The target is a nucleotidyltransferase domain-containing protein from Fusobacteriaceae.

Target sequence: MINLNKLEEAKNRLVKEFSPKKIYIFGSYAWGEPNEDSDLDIMVLTKDCKNKIIEMRRGIKALRGIGFPKDIIVESEMEFKKNSKIENRIESDILERGYLIYENTN

Starting minibinder: SIEEELERRLRAAAERLARRPGVLEYQVMNALGEIADEVGGEEAERLQEKYVAFVMREMRRRRELKRALQ

This is the structural model for those sequences.
């Protein structure tokens, strides 16, 4: 099971790597009943995201050795907003029920 | 070679993921991405893209077949 110290460290690494607009937690940790085998599901919103595979690999590298299972999505704010208006998209669930753990106020 | 071994590992993982019920695209991308990250570089990126595409194509094919049989 992830703890608050590991969550804070993951957030800090992702902020350093991406300078993101927002970071959300979604899935079982946000709206379910997580167990020790549950992945921490993380949505990183950036200004631009031209290649999701490349950006996701940046996130994987940034979190190497973090000590818990995780899955990362990197997406632009524009794409997230567009997709959140579509029923049954994960983005709409994240907007409605996700847990915002970081927001760049600049 | 390192790239040939990476491809064998990605192919094996992709075949397992394609058979996993309920798997989502971002989960496929993350699973294959962790394997590709062990090697890194442009060839690893290309191979990851190739096998993500393979998994997504297999999942679509299976969903279409399942609907056709109902």
């Amino acid at each position: 099971m992830i703890n608050l110290n590991k969550l804070e460290e993951a957030k800090n690494r992702l902020v350093k790597e991406f300078s993101p607009k927002k970071i959300y937690i979604f899935g079982s940790y946000a709206w379910g009943e997580p167990n020790e085998d549950s992945d921490l599901d993380i949505m990183v919103l950036t200004k631009d995201c031209k290649n999701k595979i490349i950006e996701m690999r940046r996130g994987i590298k940034a979190l190497r050795g973090i000590g818990f299972p995780k899955d990362i999505i990197v997406e632009s704010e524009m794409e997230f907003k567009k997709n959140s208006k579509i029923e049954n998209r994960i983005e709409s669930d994240i907007l409605e029920r996700g847990y915002l753990i970081y927001e760049n106020t600049n | 070679s390192i790239e040939e071994e990476l491809e064998r590992r990605l192919r094996a993982a992709a075949e397992r993921l394609a058979r996993r019920p309920g798997v989502l695209e971002y989960q496929v991308m993350n699973a294959l991405g962790e394997i590709a990250d062990e090697v890194g570089g442009e060839e690893a990126e290309r191979l990851q893209e190739k096998y993500v595409a393979f998994v997504m194509r297999e999942m679509r094919r299976r969903r279409e077949l399942k609907r056709a049989l109902q």

All structures and binding effects described here are computed predictions, not experimental measurements.

Problem 1. The starting binder has no reliable placement on the target, so its contacts are unknown. What does Tyr26→Asp, in its second helix, do?

Solution. The variant underperforms in silico and is dropped. An aromatic ring gives way to a short acid, but with the placement still uncertain, no contact explains the loss.

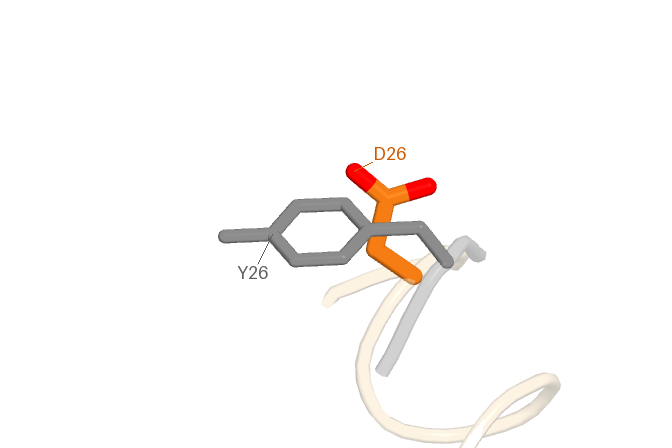
Tyr26→Asp, with the old binder overlaid on the new pose and no target residue nearby; close-ups show old side chains in gray, new ones in orange and target residues in blue. Throughout, dashed lines are the polar contacts of just the one model drawn; a bond that most other predictions lack is treated as absent in the text.

Problem 2. How does Tyr26→Trp/Asp37→Lys, which enlarges the ring and reverses a charge in helix 2, compare with the parent sequence, the best design so far?

Solution. It is inferior by the score. No dependable pose emerges, and the two effects cannot be separated.

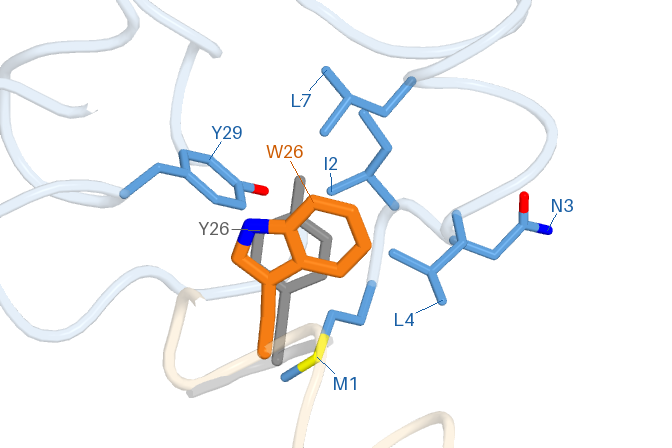
Tyr26→Trp near target Met1, Ile2, Leu4 and Tyr29, with the old binder overlaid on the new pose.

Problem 3. Asn30→Glu/Gln48→Pro puts an acid in binder helix 2 and a proline in helix 3. What follows?

Solution. The pair is expected to hurt. Proline may disrupt the helix, though the binding mode is unresolved and either substitution could be responsible.

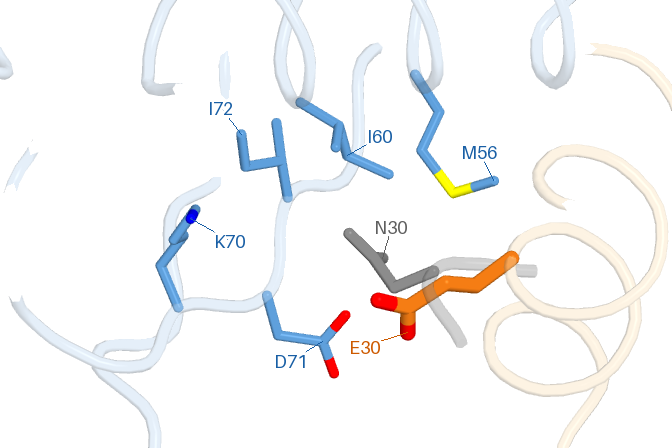
Asn30→Glu with target Met56, Ile60, Lys70, Asp71 and Ile72.

Problem 4. Ala53→Gly removes a methyl group from binder helix 3. Does it matter?

Solution. The prediction hardly moves, and the parent sequence stays. Glycine usually weakens helices, but no clear cost shows in this uncertain complex.

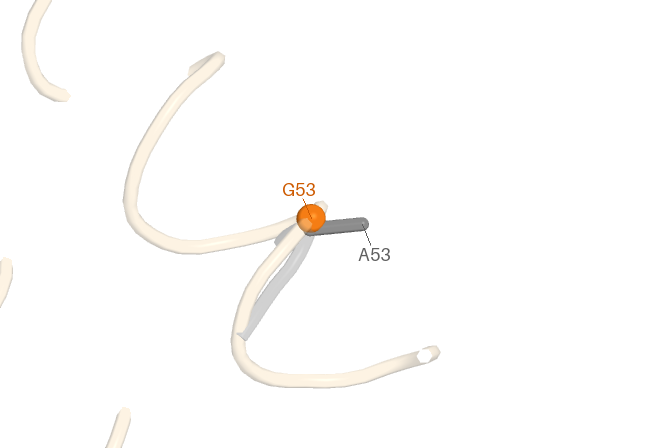
Ala53→Gly, with no target residue close enough to draw.

Problem 5. What happens when Glu49→Trp replaces an acid in binder helix 3 with a large aromatic group?

Solution. This step underperforms in silico. The added hydrophobic surface does not settle the binder, and there are no trustworthy contacts to interpret.

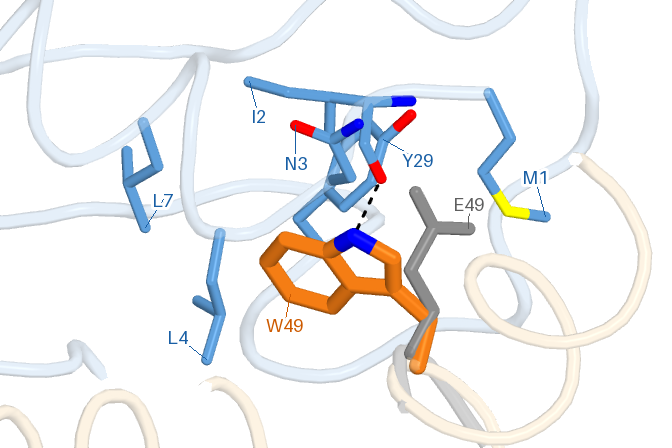
Glu49→Trp near target Met1, Ile2, Leu4 and Tyr29, with the old binder overlaid on the new pose.

Problem 6. Ala44→Val/Glu45→Met makes two neighbors in binder helix 3 more hydrophobic. How does it fare?

Solution. It roughly ties with the parent sequence and is not kept. The binder does take a defined position, with Val44 grazing target Arg57 and Met45 resting against target Ile54, but these contacts apparently add little.

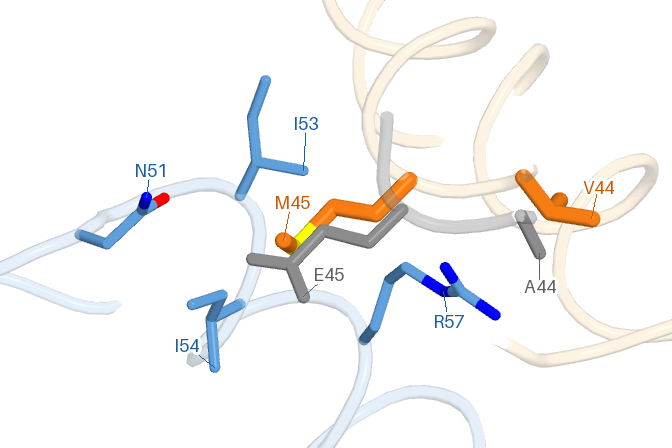
Ala44→Val/Glu45→Met with target Asn51, Ile53, Ile54 and Arg57.

Problem 7. What is the effect of adding positive charge to binder helix 3 through Gln48→Arg?

Solution. By the score, the result is inferior. Repulsion from target Arg57 is conceivable, but the pose is too doubtful to establish it.

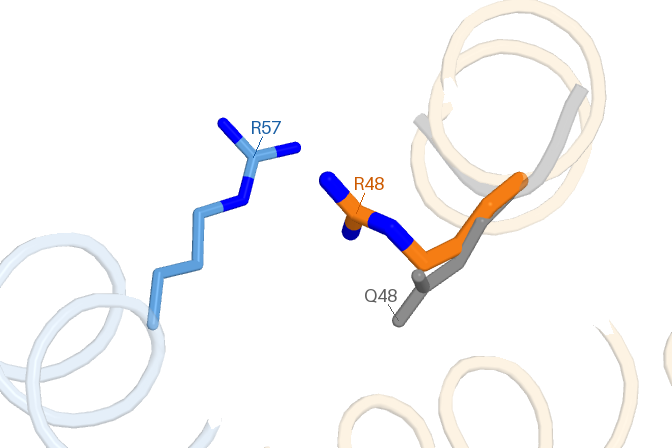
Gln48→Arg near target Arg57, with the old binder overlaid on the new pose.

Problem 8. Met29→Arg swaps a nonpolar side chain in binder helix 2 for a charged one. What is predicted?

Solution. The substitution is expected to hurt. It may remove useful hydrophobic surface, although neither design is placed reliably.

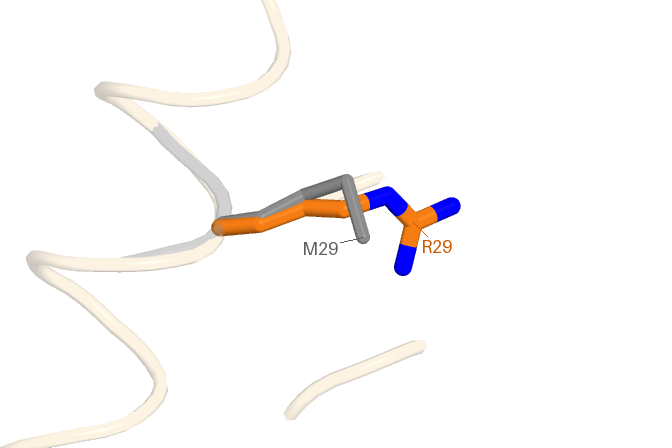
Met29→Arg, with the old binder overlaid on the new pose and no target residue nearby.

Problem 9. Tyr26→Ser keeps a hydroxyl on the binder but removes the ring. How does it compare?

Solution. Serine underperforms in silico, again without a clear pose. Together with the aspartate result, this suggests that small polar groups replace this tyrosine poorly.

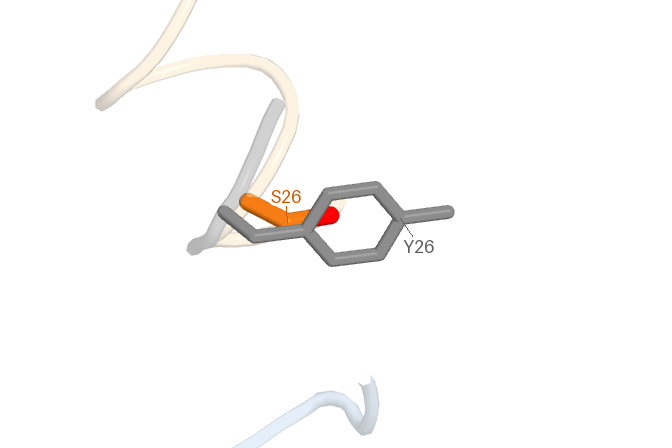
Tyr26→Ser, with the old binder overlaid on the new pose and no target residue in range.

Problem 10. Tyr26→Phe/Glu49→Ala keeps that ring without its hydroxyl and removes an acid from helix 3. What results?

Solution. The variant is inferior by the score, and its placement stays unresolved. The hydroxyl may matter, but the second substitution prevents a firm conclusion.

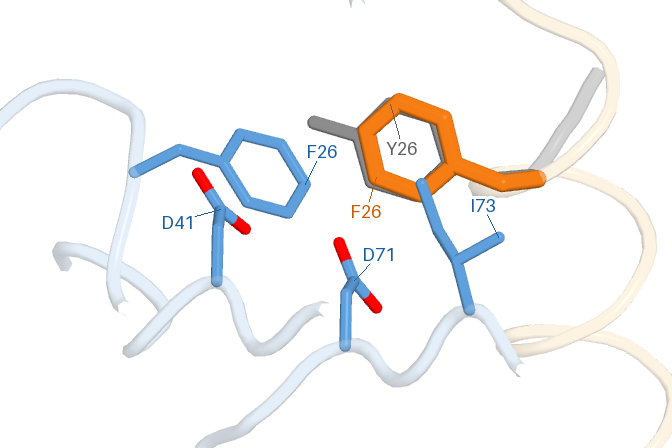
Tyr26→Phe with target Phe26, Asp41, Asp71 and Ile73.

Problem 11. What does extra bulk in binder helix 3, from Ala44→Leu, do?

Solution. It is expected to hurt, so the starting design remains the parent sequence. Unlike the earlier valine and methionine pair, leucine yields no defined interface, leaving the cause unclear.

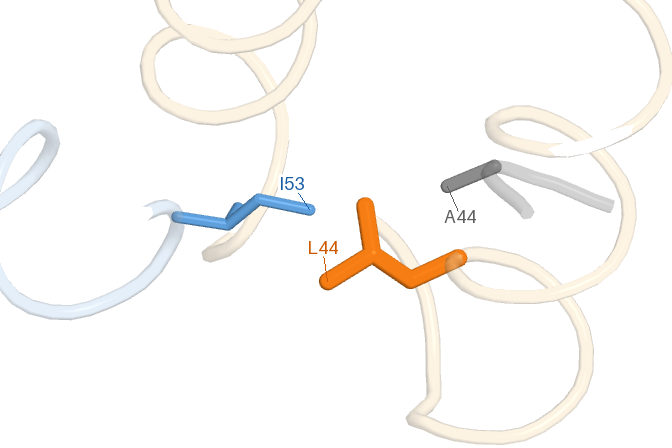
Ala44→Leu near target Ile53, with the old binder overlaid on the new pose.

Problem 12. Leu6→Ala shortens a side chain in binder helix 1 that has no known target partner. How does the design respond?

Solution. It outperforms in silico and becomes the parent sequence. The binder now has a defined pose, yet Ala6 makes no persistent contact with the target. The benefit is probably indirect, perhaps through how the binder's helices fit together.

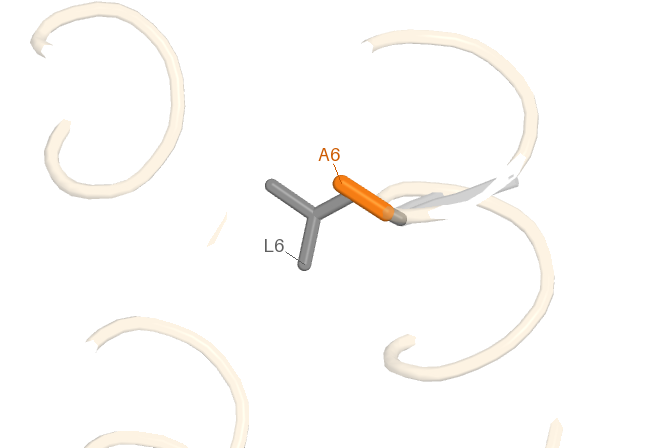
Leu6→Ala, with no target residue close enough to draw.

Problem 13. Binder Met29 now lies against target Lys52, Ile53 and Met56. Binder Asn30 touches target Met56, Asp71 and Ile72, and hydrogen-bonds to the Ile72 backbone. What does Met29→Trp/Asn30→Tyr do?

Solution. The pair is far inferior by the score, and the defined pose is lost. Two bulky rings probably crowd the site and break the hydrogen bond, though neither can be blamed alone.

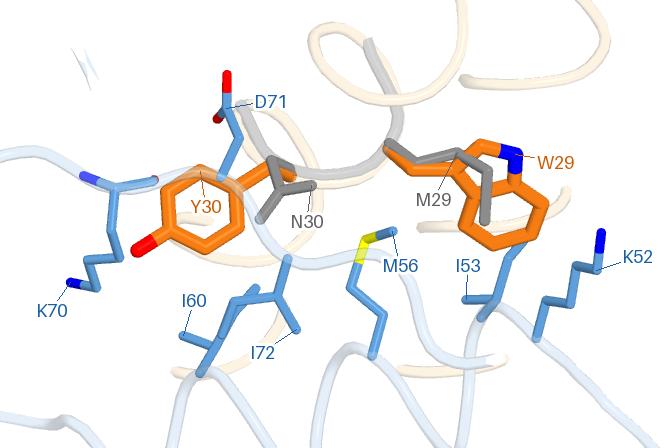
Met29→Trp/Asn30→Tyr overlaid on the parent pose, with target Lys52, Ile53, Met56, Asp71 and Ile72.

Problem 14. Binder Gln27, in helix 2, only brushes target Asp71. What comes of Gln27→His?

Solution. The outcome is essentially unchanged, and glutamine stays. Histidine brushes the same residue. Elsewhere, binder Glu34 gains contact with target Ile60, while binder Asn30, Ala36 and Gln48 lose contact with target Met56, Arg57 and Ile53, respectively. Position 27 seems peripheral enough to accept either side chain.

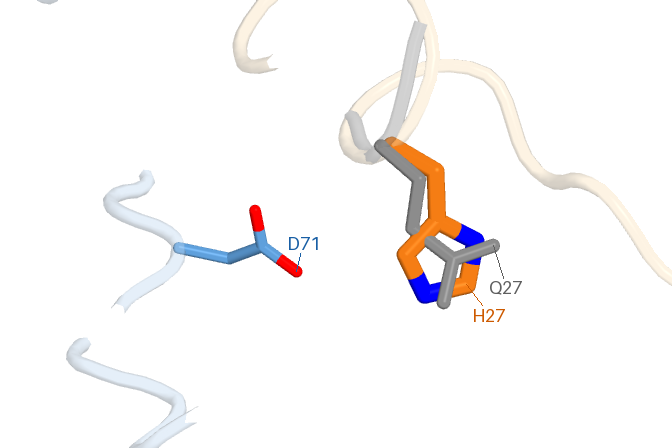
Gln27→His beside target Asp71.

Problem 15. Binder Tyr26 nestles against target Phe26, Asp71 and Ile73, while binder Glu45 lightly touches target Ile54 and Arg57. How does Tyr26→Leu/Glu45→Asn fare?

Solution. It underperforms heavily in silico and can no longer be placed reliably. Leucine probably cannot reproduce the ring's flat packing surface, though losing the acid near Arg57 may contribute.

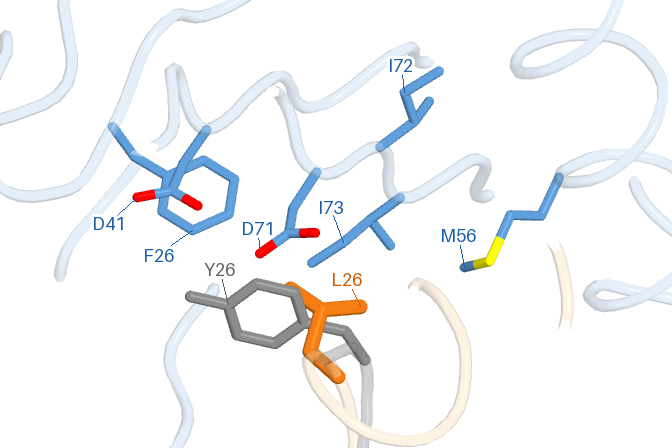
Tyr26→Leu overlaid on the parent pose, with target Phe26, Asp41, Asp71 and Ile73.

Problem 16. In helix 3, binder Gln48 leans on target Ile53 and Arg57. Binder Glu49 also touches Ile53 and hydrogen-bonds to target Asn51. What follows from Gln48→Trp/Glu49→Val?

Solution. This step is expected to help greatly and gives the new parent sequence. Trp48 rests on target Ile53 and Arg57, while Val49 has no lasting target contact. Binder Asn30 shifts from target Met56 to Ile60, and binder Met29 leaves target Lys52 and Ile53. The backbone of binder Gly33 gains a hydrogen bond to target Arg57, and binder Glu34 comes near the like-charged target Asp71.

Tryptophan's broad ring suits both an isoleucine and an arginine's long side chain, plausibly outweighing the lost Asn51 bond. Valine is never tested alone, however, so the credit belongs to the pair.

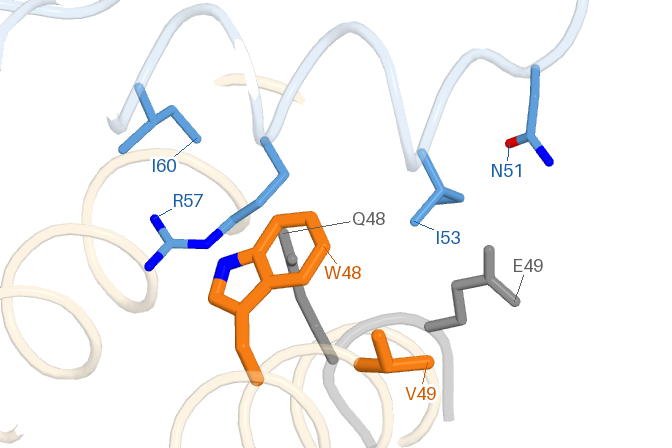
Gln48→Trp/Glu49→Val with target Asn51, Ile53, Arg57 and Ile60.

Problem 17. Binder Tyr26 still meets target Phe26, Asp71 and Ile73. Binder Asn30 touches target Ile60 and Asp71 and retains its bond to the Ile72 backbone. What does Tyr26→Phe/Asn30→Val do?

Solution. By the score it is far inferior, and the pose becomes uncertain. Valine's side chain cannot hydrogen-bond, and phenylalanine lacks the hydroxyl. Either loss could explain the drop.

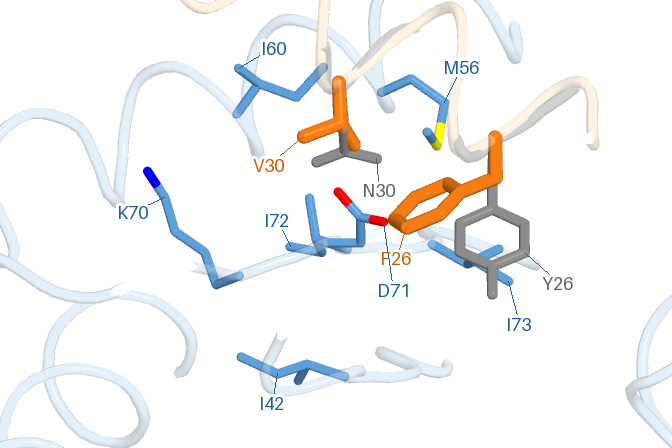
Tyr26→Phe/Asn30→Val overlaid on the parent pose, with target Met56, Ile60, Asp71, Ile72 and Ile73.

The best design carries Leu6→Ala/Gln48→Trp/Glu49→Val. It far outperforms the start in silico and has a confidently predicted interface.

Final sequence: SIEEEAERRLRAAAERLARRPGVLEYQVMNALGEIADEVGGEEAERLWVKYVAFVMREMRRRRELKRALQ

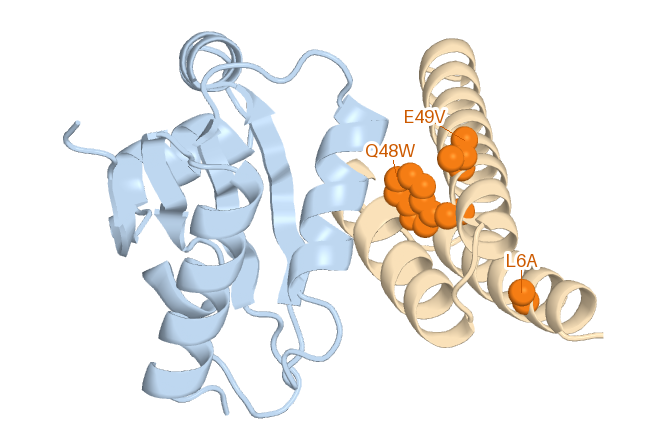
The final complex, with the target pale blue, the binder pale orange and the side chains that differ from the start as orange spheres.

The predictions favor a binder whose second helix spans the target's strand residues Lys70 to Ile73 and its helical residues Met56 to Ile60. Binder position 26 prefers tyrosine, against target Phe26, Asp71 and Ile73. Position 30 prefers asparagine, whose small amide reaches the target's Ile72 backbone, and position 29 suits a flexible nonpolar side chain against target Met56. Every variant altering these three positions fares worse, though often with a second substitution present.

Target Arg57 is the other focus. The modelled interface surrounds it with a large aromatic at binder position 48, which also covers target Ile53, a backbone hydrogen bond from binder Gly33, and salt bridges from binder Asp37 and Glu45. Asp37 also touches target Arg64, Glu45 pairs with target Lys61, and binder Glu34 pairs with target Lys70 despite the nearby Asp71. None of these acids is tested alone.

Away from the interface, the predictions favor alanine over leucine at binder position 6. They argue against arginine at 29 or 48, leucine at 44 and tryptophan at 49, at least in the starting design, and strongly against bulky rings at 29 and 30 together or removing the polar groups from both 26 and 30.